Antibody Contacts on a Bacteroidota Cupin

The target was a cupin type-2 domain-containing protein from Bacteroidota, possibly a single domain of it. The site comprised strand residues (L18, V19, G42, V44, L45), loops (P20, P46 to P51, D68, G84 to P87, R106) and helical D108 and Y109.

Target sequence: MSSNSFLRLKEDILEKELVPGFNARLIHTDEVTIGHVQAQKGSVLPEHQHPHQQVTNVISGKLSMTVDGKTKICEAGDAVVIPGNTPHSAEALTDCYLIDVFHPVREDYK

Starting antibody Fv: VH: QVQLQESGPELVKPGASVKISCKASGYTFTDYGISWVKQSNGKSLEWIGIIYTYRGTTNYNQKFKGKATLTVDQASSTAYMQLNSLTSEDSAVYYCVRDGDPPEPGFYWGQGTTLTVSS VL: DIVLTQSPSSIYASLGERVTLTCKASQDIKKWVNWFQQKPGKSPKTLIYRANKLDDGVPSRFSGGGSGQDYSLTISSLEFEDIGIYYCLQGLFTPKTFGGGTRLEIK

The predicted pose of the binder on its target:
Amino acid sequence: MSSNSFLRLKEDILEKELVPGFNARLIHTDEVTIGHVQAQKGSVLPEHQHPHQQVTNVISGKLSMTVDGKTKICEAGDAVVIPGNTPHSAEALTDCYLIDVFHPVREDYK
Amino acid sequence: QVQLQESGPELVKPGASVKISCKASGYTFTDYGISWVKQSNGKSLEWIGIIYTYRGTTNYNQKFKGKATLTVDQASSTAYMQLNSLTSEDSAVYYCVRDGDPPEPGFYWGQGTTLTVSS
Amino acid sequence: DIVLTQSPSSIYASLGERVTLTCKASQDIKKWVNWFQQKPGKSPKTLIYRANKLDDGVPSRFSGGGSGQDYSLTISSLEFEDIGIYYCLQGLFTPKTFGGGTRLEIK
């Protein structure tokens, strides 16, 4: 984002497919990336790792998260903290709306 | 450039063990998992398992549990696969593979290590 | 384990022909499919990831497609350097599994 402090996600930010079934509108600062993610029911993000620490906030729906081999079903109001370089996977049990926060910036999402 | 350099060919007797190494360079080793793949008869490919290099977490194909043990040495940017109780069925080419991190593109393969188990 | 069935097992084609290889999964793998090329005496090389995305440095004559259980790799105009064995791999389910390969040769 250049110098504009005020964003209307649907008007100002194009949706990008990150992986099959996970579409995001992405906000990048100098320090963080924030993803507003729509996950389609039945979509799976297979196990992977990345150096970025991550907090996944479940805003609506049910998301099965596995972090370092431990699985929990997360619902609205739940958050998942994923330290850097920690293997994790996800399955959307329903349509989900998530807010993902990454530090440092996910340059690979730009 | 990403490079995975495997140890050289091995000729071993049945019942022995072998440890194949995979030295990584050109990237931050702890940022990616390392998978291992067996190629039999010059064609058949089987995924053995993955090790996540920062935490040392492993995920094995059930077929290879007890046969293969995956480890890493972060200081040397090297992954290892130990194969135990070798039989002629273990004769194959073994690849180490840097596993992809979505949304990044696919895999980077080592040159392969030929293992021959002969009586 | 997810079974990937590749067909045909061998293709003999002329230079410049359009060639299509198929990979059928035993269940829906949701586009989590990679395609690899293995030239004689070499390691496999990634061509396509996530069903239809070209890896860096792969010529644009290669393309991938499909969804659900049915996936394909197409070479729009065959070149001599395309000789080798082509594999699909599913990465959605553990264990990851490969197809049996399709051998491509020039007639």

Binder residues are marked HC (heavy chain) or LC (light chain), and unmarked residues are the target's. Numbering is sequential along each chain. All structures were computer-generated, and effects on binding were predicted from them rather than measured. Each variant was built on and compared with the reference, the best design up to that point.

Variant 1. HC R55->K changed a CDR-H2 arginine that formed a salt bridge with D68 and lay against T86. Predicted binding was essentially unchanged, and the reference stayed. Lysine kept both interactions, suggesting that either positive side chain could serve here.

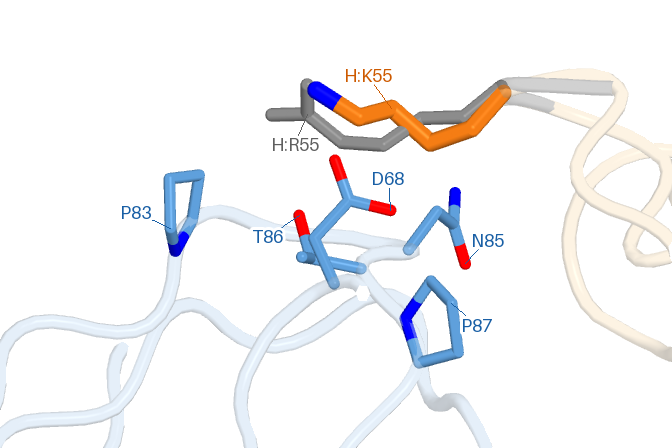
HC R55->K near target D68, T86 and P87, with the old side chain gray, the new one orange and target residues blue. Only one of the repeated predictions is pictured each time, with dashes for its possible hydrogen bonds; the text goes by what most predictions agree on, which may be fewer bonds.

Variant 2. In HC D31->R + HC Y52->W, the aspartate had touched P51 and hydrogen-bonded to N85 and, through backbone, Q49. The tyrosine had hydrogen-bonded to E47 and rested against E47, H48, Q49 and P87. The pair was expected to reduce affinity and was dropped. Tryptophan preserved the tyrosine's contacts, but arginine lost the N85 bond and approached the like-charged R106. HC T30 also lost its bond to N85. Arginine seemed the likelier culprit, though neither mutation was tested alone.

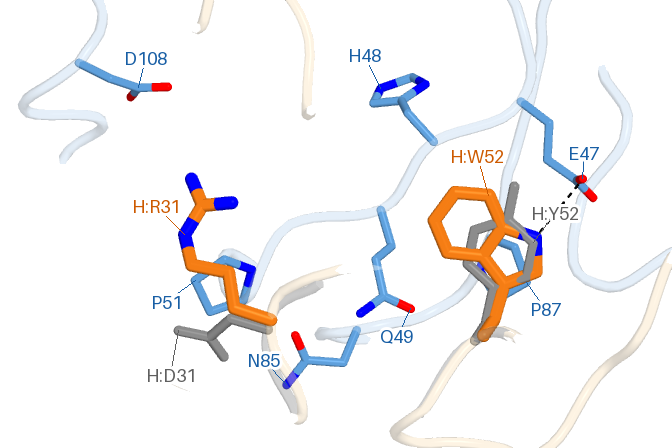
HC D31->R + HC Y52->W with target E47, H48, Q49, P51, N85 and P87.

Variant 3. LC W32->Y replaced a CDR-L1 tryptophan that covered V19, P20, L45 and P46 and hydrogen-bonded to the V44 backbone. The predicted effect was neutral, so tryptophan remained. Tyrosine kept that bond and contacted P20, V44 and P46, while HC D101 settled against H48. Another aromatic hydrogen-bond donor apparently sufficed.

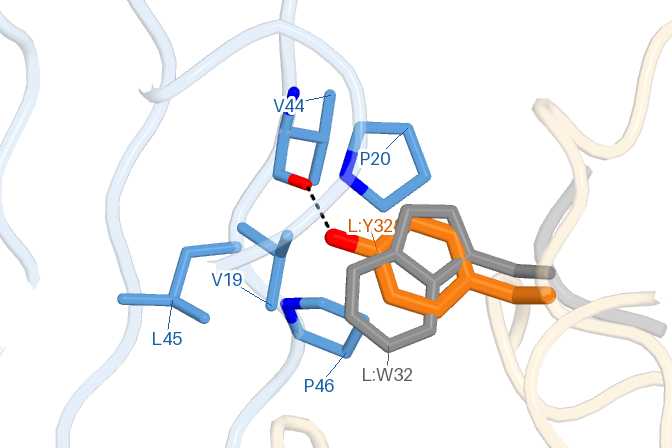
LC W32->Y with target V19, P20, V44, L45 and P46.

Variant 4. HC G33->A added a methyl group to a CDR-H1 residue that only grazed Q49. This variant was more likely to bind, by the model, and became the reference. Alanine made little contact itself, but HC T53 gained a backbone hydrogen bond to Q49. Replacing flexible glycine may have steadied the neighboring loops.

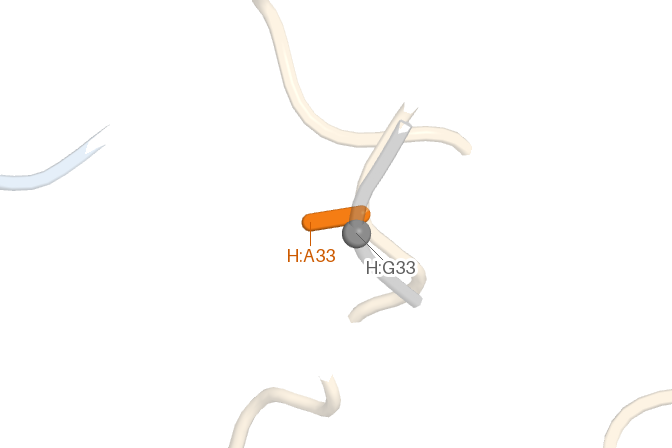
HC G33->A, with no target residue close enough to be drawn.

Variant 5. LC K30->L + LC R50->F exchanged positive side chains for hydrophobic ones. The lysine had skimmed P20 and G42, and the arginine had leaned on V19 and P20. A large predicted loss followed, and both were discarded. Leucine remained peripheral, phenylalanine kept the arginine's contacts, and HC P102 gained a backbone bond to R106. These contacts did not explain the loss.

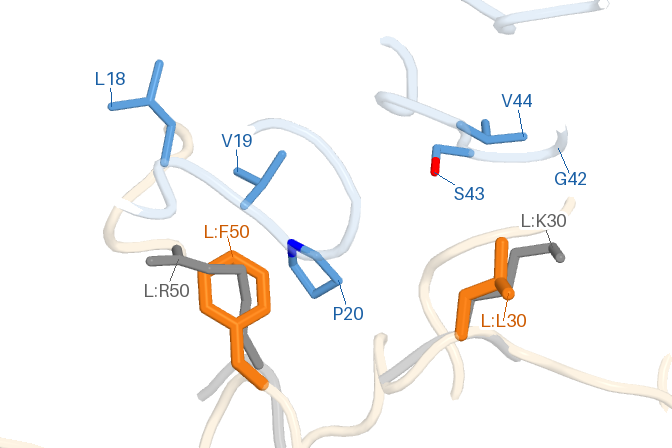
LC K30->L + LC R50->F with target V19, P20, G42 and V44.

Variant 6. HC D31->N + HC E104->R removed the aspartate that met Q49, P51 and N85, along with a CDR-H3 glutamate pressed against the like-charged D108. Predicted binding was stronger, and both mutations entered the reference. Asparagine preserved the aspartate's contacts, arginine only brushed the target, and HC R55 reached P87. Relief of repulsion from D108 was a plausible cause, although the mutations were not separated.

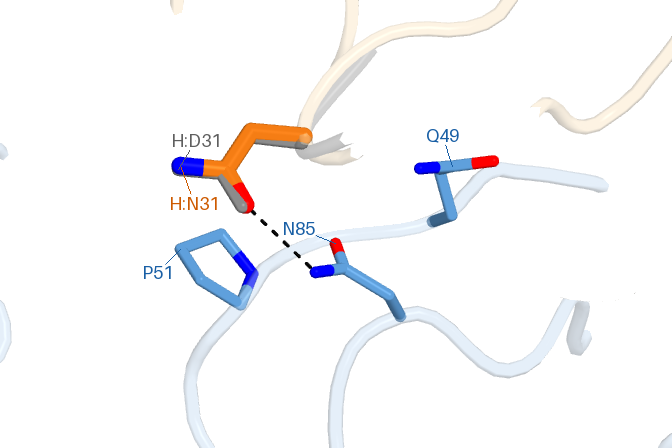
HC D31->N with target Q49, P51 and N85.

Variant 7. In HC R104->Q + LC R50->G, the HC arginine had lightly touched Q49 to P51 and D108, and the LC arginine L18 to P20. Predicted affinity held about level, and neither mutation was kept. The new residues made no lasting target contact, while LC K53 formed a salt bridge with E17. Both arginines looked dispensable, unless that bridge offset their removal.

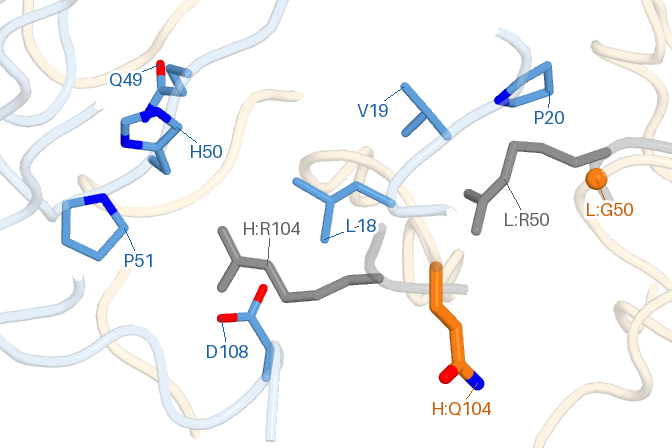
HC R104->Q + LC R50->G with target L18 to P20, Q49 to P51 and D108.

Variant 8. HC R55->K + HC P103->V altered an arginine that now hydrogen-bonded to T86 and touched P87, and a CDR-H3 proline resting on Y109. The result was a predicted gain, making this the reference. Lysine bridged to D68 and kept P87, while valine still met Y109. LC K30 gained a hydrogen bond to the G42 backbone, and HC N31 lost its backbone bond to Q49. The restored salt bridge or altered loop flexibility may have helped, but lysine alone had been neutral in an earlier background.

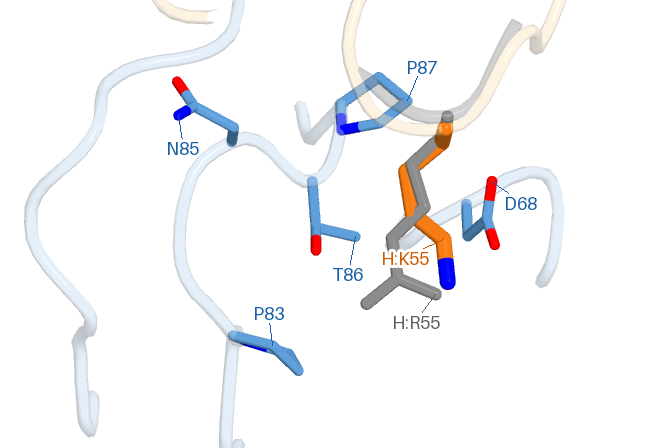
HC R55->K with target D68, T86 and P87.

Variant 9. LC G91->V enlarged a CDR-L3 residue in faint contact with P46. The model found binding about equally likely, and the reference stood. Valine hardly touched P46 either, so its bulk probably added little, although HC N31 regained its Q49 bond.

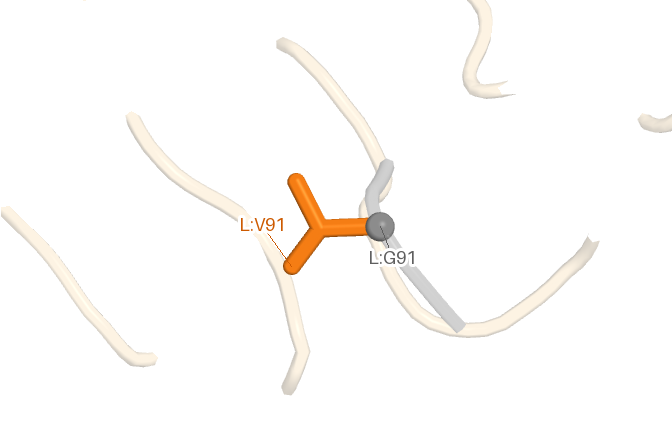
LC G91->V, with no target residue near enough to be shown.

Variant 10. In HC D101->T + LC T94->Y, the aspartate had paired with R106 while lying near the like-charged D108, and the threonine had lacked a stable target contact. No appreciable change in affinity was predicted, and the pair was set aside. HC T101 shed both charge interactions, and LC Y94 lay against E47 and hydrogen-bonded to it. HC N31 regained its Q49 bond, but LC W32 left L45. Gains and losses may have cancelled.

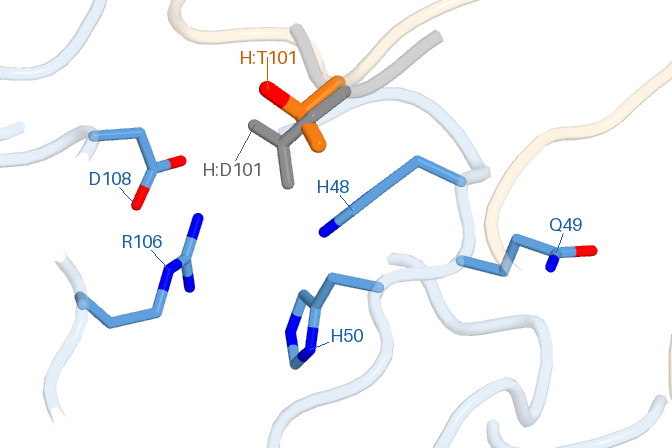
HC D101->T with target H48, Q49, H50, R106 and D108.

Variant 11. HC Y54->T + HC K55->R changed a tyrosine resting on N85 and the lysine contacting D68 and P87. The predicted effect was negative, so the reference was retained. Threonine still touched N85, and arginine kept the salt bridge and P87 while adding T86. The contacts offered no clear explanation, though the smaller threonine may have covered N85 less well.

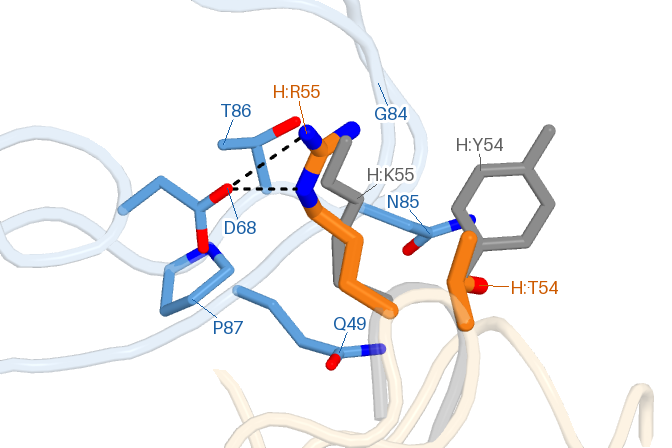
HC Y54->T + HC K55->R with target D68, N85, T86 and P87.

Variant 12. LC N52->D + LC G91->V involved a CDR-L2 asparagine without persistent target contact and the glycine near P46. Predicted binding stayed much the same, and neither was adopted. Aspartate did not engage the target and valine again only grazed P46, so both positions seemed peripheral.

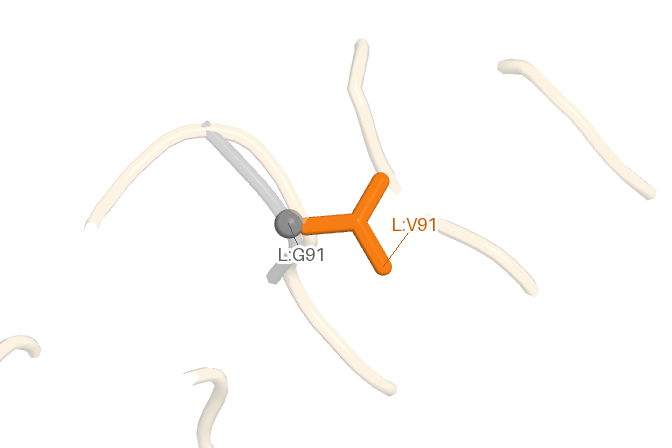
LC G91->V, with no target residue within drawing range.

Variant 13. HC Y52->L removed the ring that spanned E47, H48, Q49 and P87, together with its hydrogen bond to E47. By the model, this variant was far less likely to bind, and tyrosine stayed. Leucine reached only P87. HC T30 lost its bond to N85, HC T53 its bond to Q49, and HC K55 its contact with P87. The ring probably anchored this whole region.

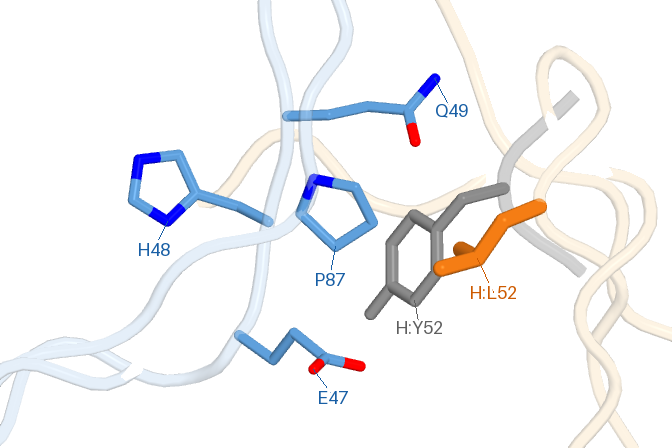
HC Y52->L with target E47, H48, Q49 and P87.

Variant 14. HC T57->S + HC D101->T changed a threonine that hydrogen-bonded to D68 and touched P87, and the aspartate near R106 and D108. There was no clear predicted gain or loss, and the reference remained. Both replacements made only glancing contacts, while LC W32 slipped from L45 and LC R50 from V19. Attraction and repulsion at HC D101 may have roughly balanced, and the HC T57 contacts appeared secondary.

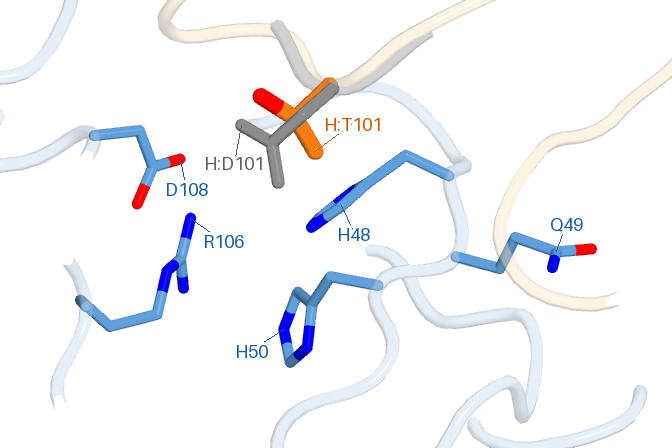
HC D101->T beside target H48, Q49, H50, R106 and D108.

Variant 15. HC T30->Y + LC W32->L replaced a threonine with backbone bonds to Q49 and N85, and the tryptophan that covered V19, P20, L45 and P46 and bonded to V44. Predicted binding was weaker, and the pair was rejected. Tyrosine kept the backbone bonds, but leucine retained only V19 and P46, and LC K30 lost its G42 bond. HC P102 newly touched P46 and LC R50 bridged to E17. Loss of the aromatic ring was the likelier cause, though it was not isolated.

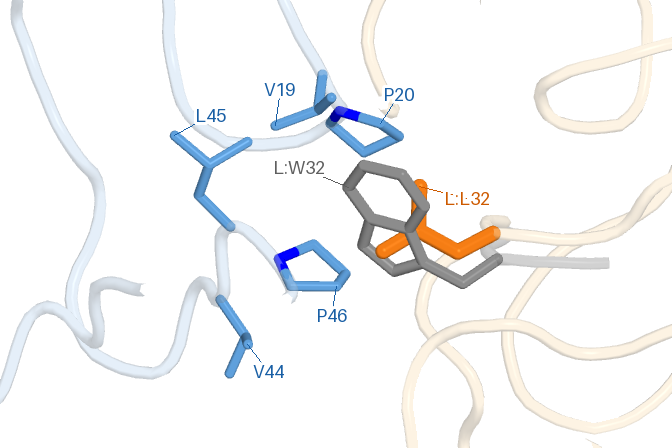
LC W32->L with target V19, P20, V44, L45 and P46.

The best design overall was variant 8, carrying HC D31->N + HC G33->A + HC R55->K + HC P103->V + HC E104->R. Its predicted binding was much stronger than that of the start, and its interface was modelled with confidence.

Final sequence: VH: QVQLQESGPELVKPGASVKISCKASGYTFTNYAISWVKQSNGKSLEWIGIIYTYKGTTNYNQKFKGKATLTVDQASSTAYMQLNSLTSEDSAVYYCVRDGDPVRPGFYWGQGTTLTVSS VL: DIVLTQSPSSIYASLGERVTLTCKASQDIKKWVNWFQQKPGKSPKTLIYRANKLDDGVPSRFSGGGSGQDYSLTISSLEFEDIGIYYCLQGLFTPKTFGGGTRLEIK

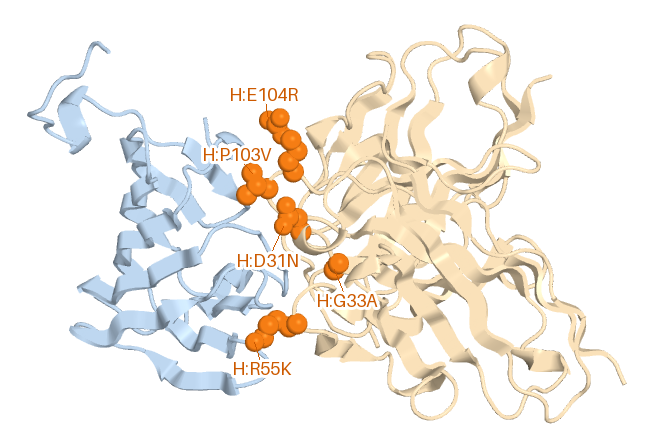
The final complex, with the target pale blue, the binder pale orange and side chains differing from the start as orange spheres.

The predictions favored aromatic hydrogen-bond donors at HC 52, against E47 to Q49 and P87, and at LC 32, over V19, P20 and V44 to P46. Around them, the best design placed a small polar side chain at HC 31 for N85, alanine at HC 33, tyrosine at HC 54, a positive charge at HC 55 for D68, and compact nonpolar residues at HC 102 and HC 103 for L45, H48 and Y109. Backbone bonds from HC T30 and HC T53 held the loop at Q49. The clearest thing to avoid was leucine at HC 52. Paired mutations also argued, less directly, against leucine at LC 32, hydrophobic replacements at LC 30 and LC 50 together, and like charges near R106 (arginine at HC 31) or D108 (glutamate at HC 104).